Scientist: The starting design is an antibody Fv against a DUF2281 domain-containing protein.

Target sequence: MDLKEKRELVAGFLRRCVDYASESISRKRERGVGEEEISKWTAYKEFTEHAAIEVSSGDLDSWLEDE

Starting Fv: VH: EVQLQQSGAELVKPGASVKLSCKASGYTFTATDMHWVKQRPGRGLEWIGRIFPFMDFTKYNEKFKSKATLTVDKPSSTAYMQLSSLTSEDSAVYYCARDSFYYRGSIEYWGQGTTLTVSS VL: QAVVTQESALTTSPGETVTLTCRSSTGAITDDNDANWVQEKPDHLFTGLIGGVSNRFPGVPARFSGSLIGNKAALTITGAQTEDEAIYFCALVENNILVFGGGTKLTVL

Modelled complex:
Amino acid sequence: MDLKEKRELVAGFLRRCVDYASESISRKRERGVGEEEISKWTAYKEFTEHAAIEVSSGDLDSWLEDE
Amino acid sequence: EVQLQQSGAELVKPGASVKLSCKASGYTFTATDMHWVKQRPGRGLEWIGRIFPFMDFTKYNEKFKSKATLTVDKPSSTAYMQLSSLTSEDSAVYYCARDSFYYRGSIEYWGQGTTLTVSS
Amino acid sequence: QAVVTQESALTTSPGETVTLTCRSSTGAITDDNDANWVQEKPDHLFTGLIGGVSNRFPGVPARFSGSLIGNKAALTITGAQTEDEAIYFCALVENNILVFGGGTKLTVL
């Protein structure tokens, strides 16, 4: 598996996590879940979104390369 | 090689519950969704729902929301579907099916199916 | 919930090109619907063919291709073979749920 394929695989997984976190946040807001829990999920979503960007851009290529 | 090995046929009485299993192998179980699909003769395929094992995140077809419960056991790479309050309308073949890694919502691999018969 | 419509049956011959279509009751099918195609052979042997409209899964013969044509998703079999006789389902993502079409029975004579 070349480096481009590894980026796509890992970024795809992270984007799935981001999208499902967004869905979870929306449902929690509709049910009136407290701000503290919403903030934790939002932090998770934002961190994961930035990680997906860094993987896609190649900034984390050294983590994906085989030794 | 990806394999989805489903539990054997079930014969159950109306009003009972049943728990169907799907053991996954050949890929990282937490990396994508597992779908569940119902097939009745002459009625095509109905999507029941999906579970994303990494987050235990579920989405259900509204028709099945009170009927089906999806769970996973990560250590054994096994997905489960519990069907409750069984009626003859629940008699069908049930499949687990793995989502694509790249094209979310596109089903790539299917289990062999489990036949459920609900009979008095 | 959307209704996804497919031809109920089509007949073709070995070597011919056949196109199966898939339409949504809610409007035009776009890339956002992640149209995908599944083959069912006897007995309950299901195989994913195409994902994300046009992307063949590994091991799927090159004669299978997916596309958008007008408002529909399409599965084209270029040079049909007798082993392609099967039921073909399209599936669409609509409002974060997956909706199957009724399936097309393809006969190859």

How does it sit?

Colleague: It lies against a helical face of the target, mainly using its VH loops. With each chain numbered sequentially, VH D33 and D99 form salt bridges to target R16, VH R104 to target D19, and VH R50 to target E23. Hydrophobic CDR-H2 side chains cover target F13, C17 and Y20. These structures, and all the outcomes, come from computation rather than an assay.

Scientist: What happens in the first step, VH R50L in CDR-H2?

Colleague: It underperforms badly in silico. The arginine lies against target Y20, hydrogen-bonds to it and pairs with target E23. Leucine makes no consistent contact, and the Fv adopts a different pose, so those polar links probably help orient the starting design, which remains the baseline.

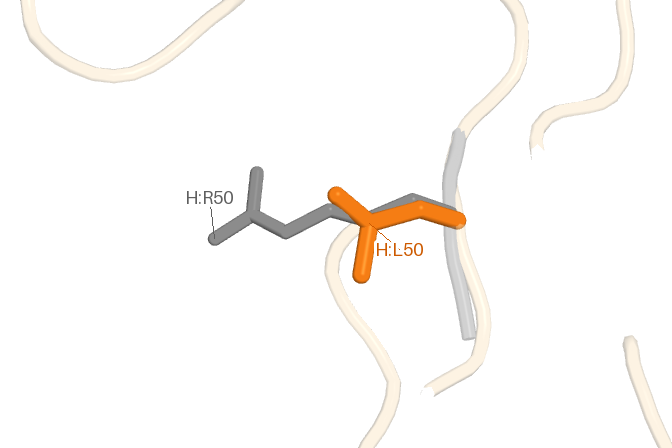
VH R50L, with the old binder overlaid on the new pose, shows the old side chain in gray and the new in orange, while target residues, blue in close-ups, are too distant to appear. In every panel, a dashed line is a polar contact in that particular model; the discussion ignores those that don't recur across predictions.

Scientist: And VH F101Y, in CDR-H3?

Colleague: Predicted affinity is lower. Either ring rests on target L9, and the added hydroxyl gains no partner. Elsewhere, VH M55 loses contact with target Y20, but the local contacts don't explain the drop.

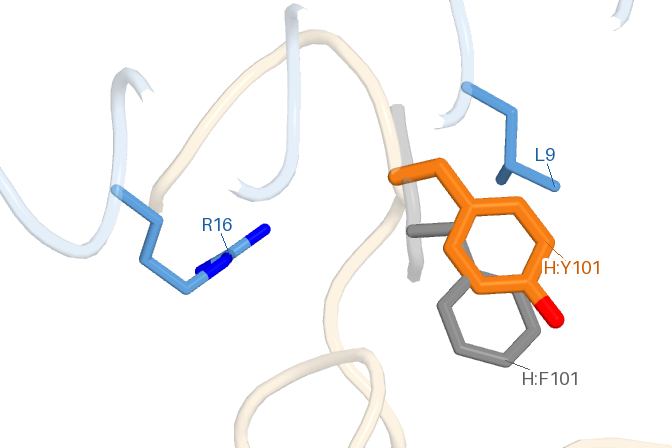
VH F101Y is shown with target L9 and R16.

Scientist: What about VH A31I/D99E together with VL N96K?

Colleague: That combination outperforms the baseline in silico and replaces it. In CDR-H1, A31 only grazes target F13 and R16, whereas isoleucine settles against target L9 and F13. In CDR-H3, the longer E99 keeps the salt bridge to target R16. In CDR-L3, K96 turns a marginal contact with target E23 into a salt bridge.

Nearby, VH R104 gains a hydrogen bond to target Y20 but approaches the like-charged target R16, and VH D33, R50 and R104 each lose some packing. This step can't tell us which mutation deserves the credit.

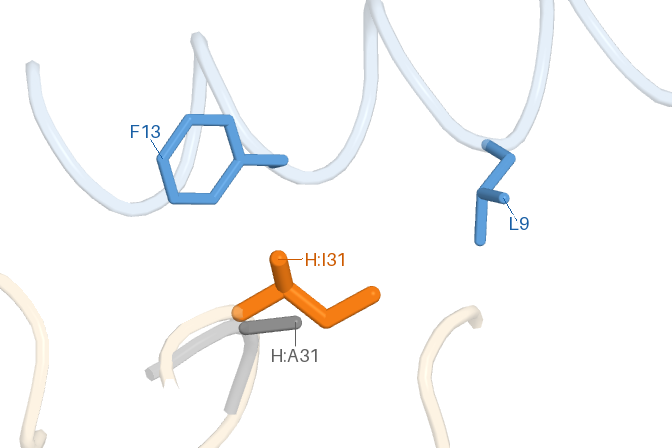
VH A31I is shown with target L9 and F13.

Scientist: How does VH T32Q/F52W/F57L fare?

Colleague: It is predicted to be very harmful. In the baseline, VH T32 hydrogen-bonds to target R16, VH F52 nestles among target F13, R16, C17 and Y20, and VH F57 meets target Y20, S24 and W41. The variant can't be placed reliably, so its contacts are unknown. Tryptophan may be too bulky, but any of these mutations could be responsible.

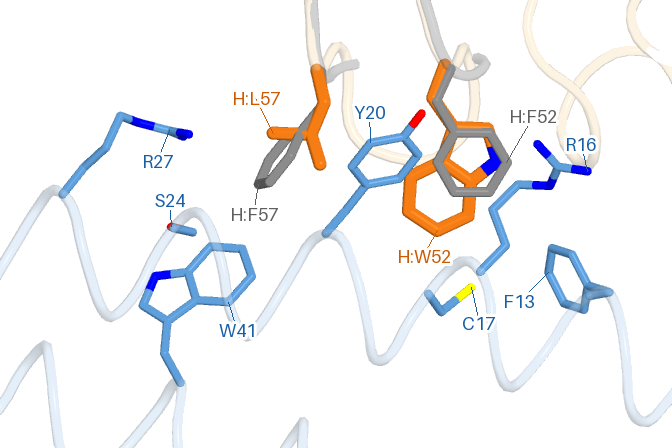
VH F52W/F57L, overlaid on the earlier pose, is shown with target F13, R16, C17, Y20, S24, R27 and W41.

Scientist: What does VH I31F do?

Colleague: Predicted affinity is higher, and F31 joins the baseline. It touches the same target residues as isoleucine, L9 and F13. The larger aromatic side chain probably covers that hydrophobic patch more fully.

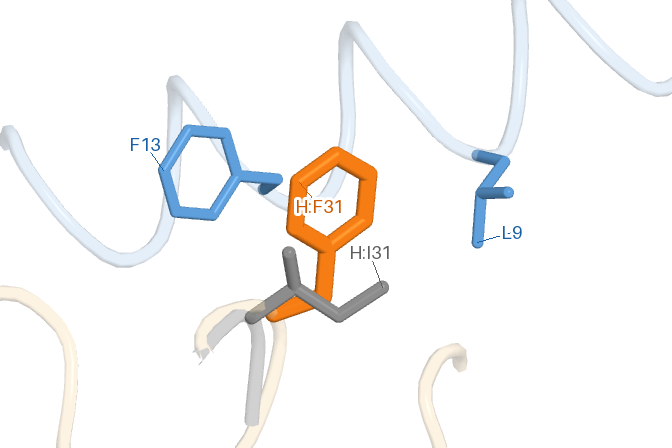
VH I31F appears beside target L9 and F13.

Scientist: And VH F31S?

Colleague: This one underperforms in silico. Serine gives up the packing against target L9 and F13 and only brushes target F13 and R16. That fits the idea that this position benefits from hydrophobic bulk.

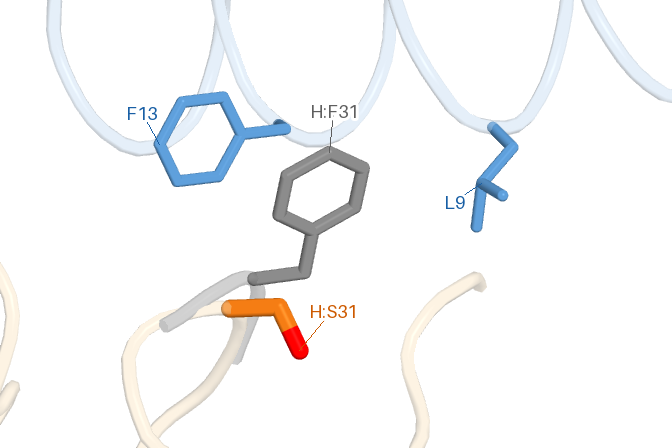
VH F31S appears beside target L9 and F13.

Scientist: What comes of VH R104S, in CDR-H3?

Colleague: The mutation is predicted to be harmful. Arginine makes a salt bridge to target D19, hydrogen-bonds to target Y20 and lies along target R16. Serine keeps just a faint touch on that R16. The arginine's contacts apparently outweigh the cost of putting positive charges close together.

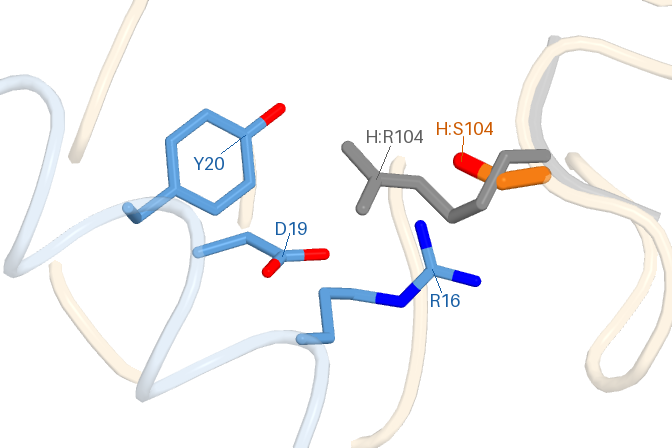
VH R104S is shown with target R16, D19 and Y20.

Scientist: How about VH D33N, in CDR-H1?

Colleague: Predicted affinity is far lower. Aspartate pairs with target R16 while touching and hydrogen-bonding to target Y20. With asparagine, no dependable binding arrangement emerges. Since the side chains are nearly the same size, the missing negative charge is the likely cause.

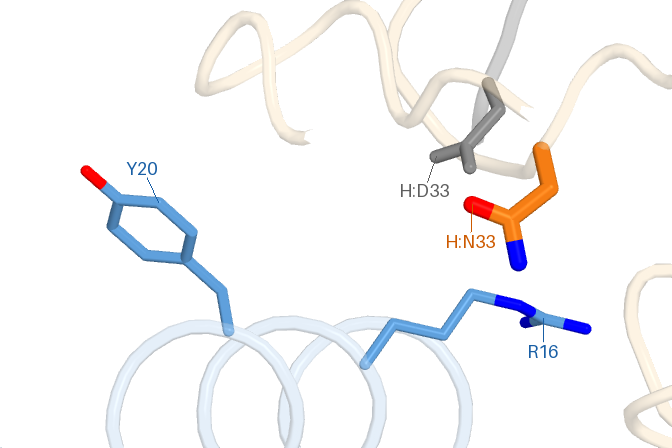
VH D33N is shown with target R16 and Y20.

Scientist: What does VH R50L do on the current baseline?

Colleague: Here it is predicted to be helpful, and it is carried forward. By now the arginine has no salt bridge to target E23, only a hydrogen bond to target Y20, which leucine scarcely reaches. Around it, VH K59 gains a salt bridge to target E23 as VL K96 loses its own. VH T58 gains a backbone hydrogen bond to target R27, and VH D33 fits more closely against target R16.

The same mutation does badly in the starting design. Plausibly, the intervening mutations leave the arginine with less to do, so removing it lets its neighbors settle. A mutation's effect depends on its background.

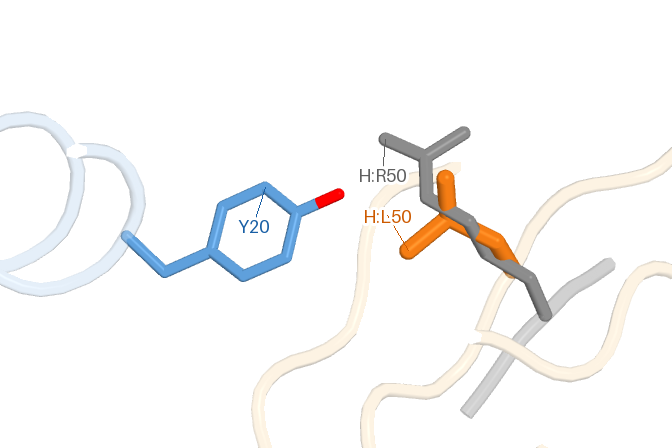
VH R50L appears beside target Y20.

Scientist: And VH K59I, also in CDR-H2?

Colleague: It underperforms the baseline in silico. The salt bridge to target E23 gives way to nonpolar contact with target Y20. Although VH F57 gains contact with target S24, target R16 loses its hydrogen bonds to VH T32 and S100 and its packing with VH D33. The new packing seems a poor trade for those polar links.

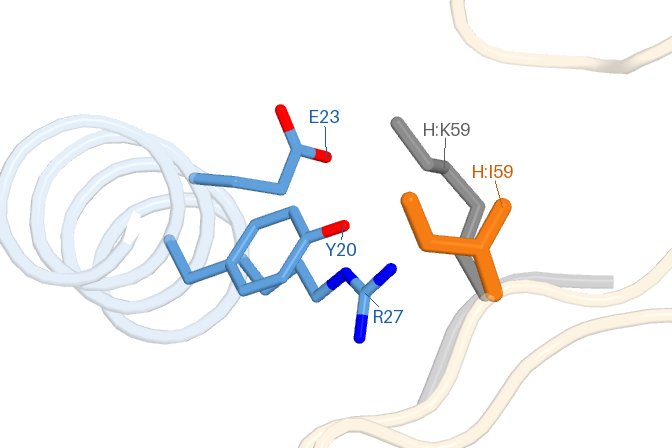
VH K59I is shown with target Y20, E23 and R27.

Scientist: What is the result for VH F52A?

Colleague: Predicted affinity falls steeply. The phenylalanine sits centrally, against target F13, R16, C17 and Y20, and the alanine variant has no trustworthy placement. A methyl group presumably leaves too much of that space empty.

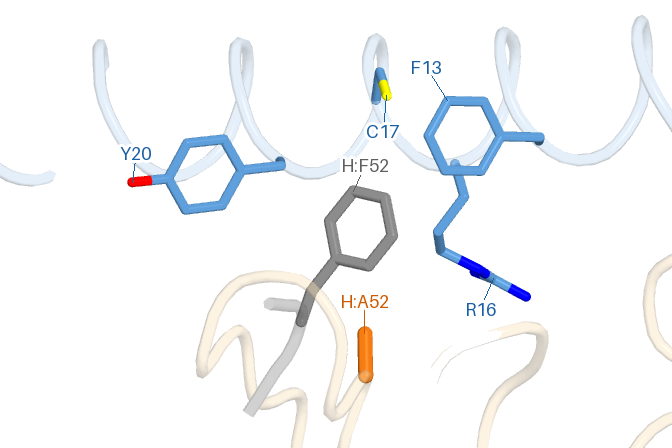
VH F52A is shown with target F13, R16, C17 and Y20.

Scientist: And VH T58A, in the same loop?

Colleague: It is predicted to be harmless but no real gain, so the baseline keeps threonine. Both residues make the backbone hydrogen bond to target R27, which probably explains why trimming the side chain matters little.

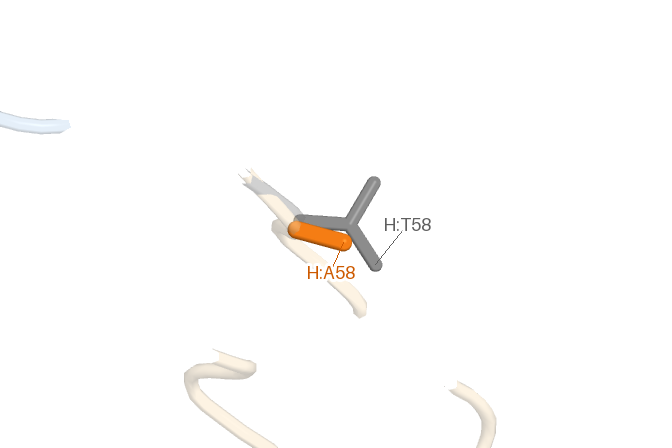
VH T58A is shown with no target residue near enough to draw.

Scientist: How does VH M55A/E99D/S100T do?

Colleague: It underperforms by a wide margin in silico. In CDR-H2, methionine reaches target C17, Y20, A21, W41 and Y44, of which alanine keeps only Y20. In CDR-H3, the E99 salt bridge and the S100 backbone hydrogen bond to target R16 disappear, with no stable replacements. VH T32 also loses its bond to target R16, and VH D33 its hold on target Y20. Hydrophobic and polar contacts go together, so the blame can't be divided.

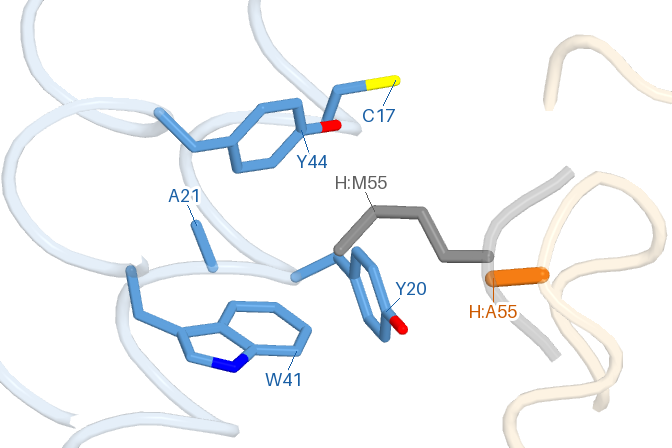
VH M55A is shown with target C17, Y20, A21, W41 and Y44.

Scientist: What about VH F52T?

Colleague: That is predicted to be very harmful, and the pose becomes uncertain. Threonine is short, branched and polar, so it probably can't replace the ring's broad contact with target F13, R16, C17 and Y20.

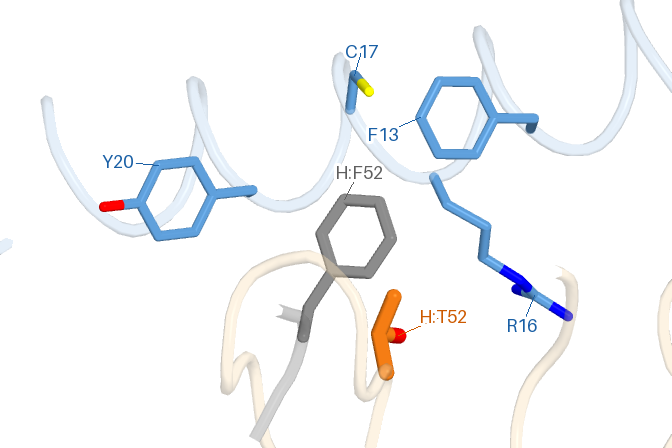
VH F52T appears among target F13, R16, C17 and Y20.

Scientist: And VH D33G?

Colleague: Predicted affinity is much lower. Glycine only skims target R16, losing the salt bridge there and the hydrogen bond and packing with target Y20. VH R104 also loses its hydrogen bond to that tyrosine. VH F31 gains a backbone hydrogen bond to target R16, and the like-charge crowding eases, but these evidently don't compensate. As with asparagine, the result points to the carboxylate.

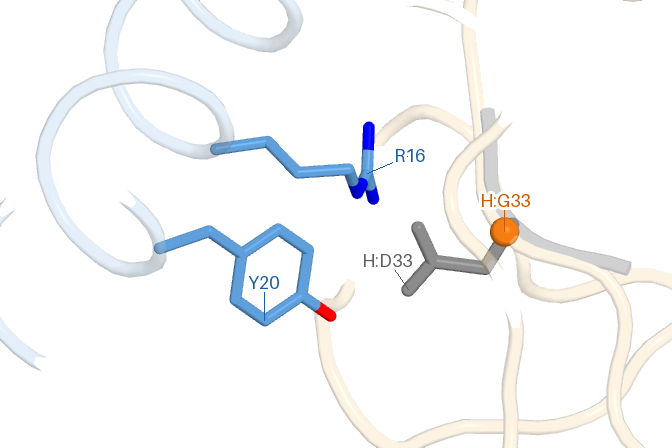
VH D33G appears beside target R16 and Y20.

Scientist: What happens with VH F52E?

Colleague: In silico it underperforms severely, with no convincing placement on the target. Glutamate would put a charge where the ring meets target F13, C17 and Y20, and the nearby positive target R16 doesn't rescue it. Together with alanine and threonine, this suggests a need for a sizable nonpolar surface.

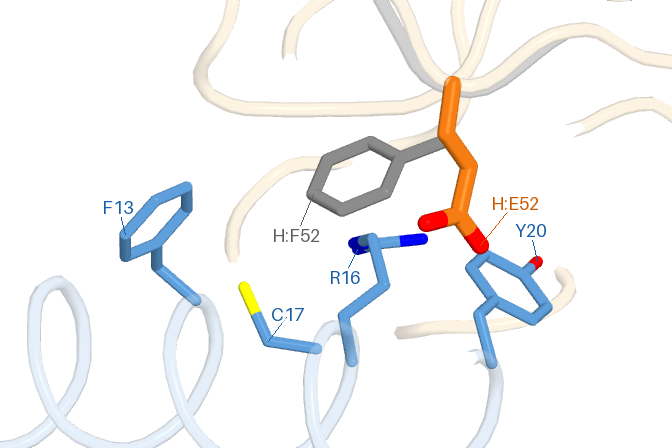
VH F52E, overlaid on the earlier pose, is shown with target F13, R16, C17 and Y20.

Scientist: How about VH T32S, in CDR-H1?

Colleague: Predicted affinity is essentially unchanged, and the baseline stays. Serine preserves the hydrogen bond to target R16, so threonine's extra methyl group appears dispensable.

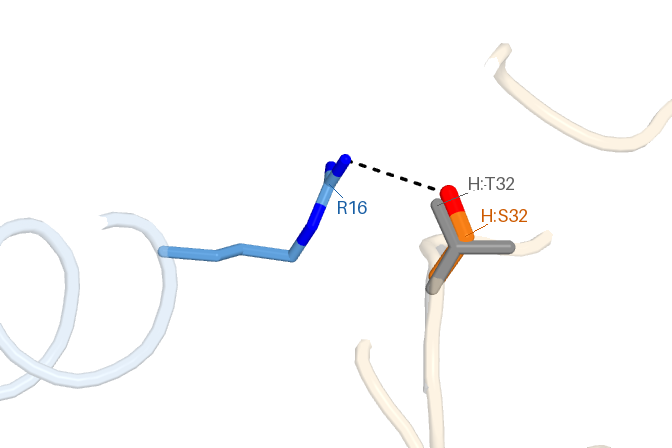
VH T32S appears beside target R16.

Scientist: And VH M55V/T58D/R104G?

Colleague: The combination is predicted to be strongly harmful. Valine holds none of methionine's contacts around target C17, Y20 and W41. Glycine loses arginine's bonds to target D19 and Y20 and hardly meets target R16. Aspartate keeps the backbone hydrogen bond to target R27. Target R16 also gains a backbone hydrogen bond with VH F31 but loses packing with VH D33. The losses at VH 55 and 104 are the likelier causes, though this step isolates neither.

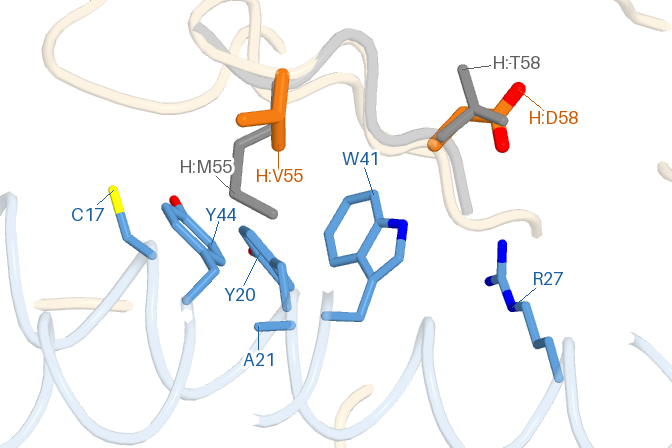
VH M55V/T58D is shown with target C17, Y20, A21, R27, W41 and Y44.

Scientist: Which design is best overall?

Colleague: The one carrying VH A31F/R50L/D99E and VL N96K. It far outperforms the start in silico, and its interface is predicted with confidence.

Final Fv: VH: EVQLQQSGAELVKPGASVKLSCKASGYTFTFTDMHWVKQRPGRGLEWIGLIFPFMDFTKYNEKFKSKATLTVDKPSSTAYMQLSSLTSEDSAVYYCARESFYYRGSIEYWGQGTTLTVSS VL: QAVVTQESALTTSPGETVTLTCRSSTGAITDDNDANWVQEKPDHLFTGLIGGVSNRFPGVPARFSGSLIGNKAALTITGAQTEDEAIYFCALVENKILVFGGGTKLTVL

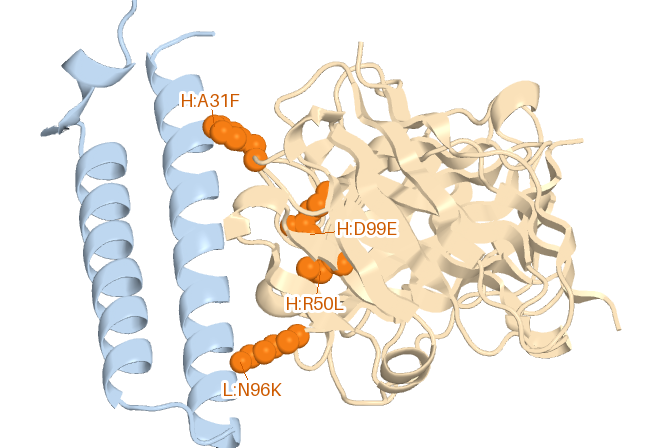
The whole final complex shows the target in pale blue and the Fv in pale orange, with side chains that differ from the start as orange spheres.

Scientist: So what does this target want from a binder?

Colleague: The predictions favor acidic side chains at VH 33 and 99 facing target R16, surrounded by hydrophobic cover. That means phenylalanine at VH 31 for target L9 and F13, phenylalanine at VH 52 at the center, and a long methionine at VH 55 reaching target W41 and Y44. They also favor positive charges, VH R104 and K59, opposite target D19 and E23.

They tolerate serine at VH 32 and alanine at VH 58, where the hydrogen bonds survive, and favor leucine at VH 50 only in the background where arginine has already lost its salt bridge. They argue against neutralizing VH D33, putting small or charged residues at VH 52, and shortening the side chains at VH 31, 104 and probably 55.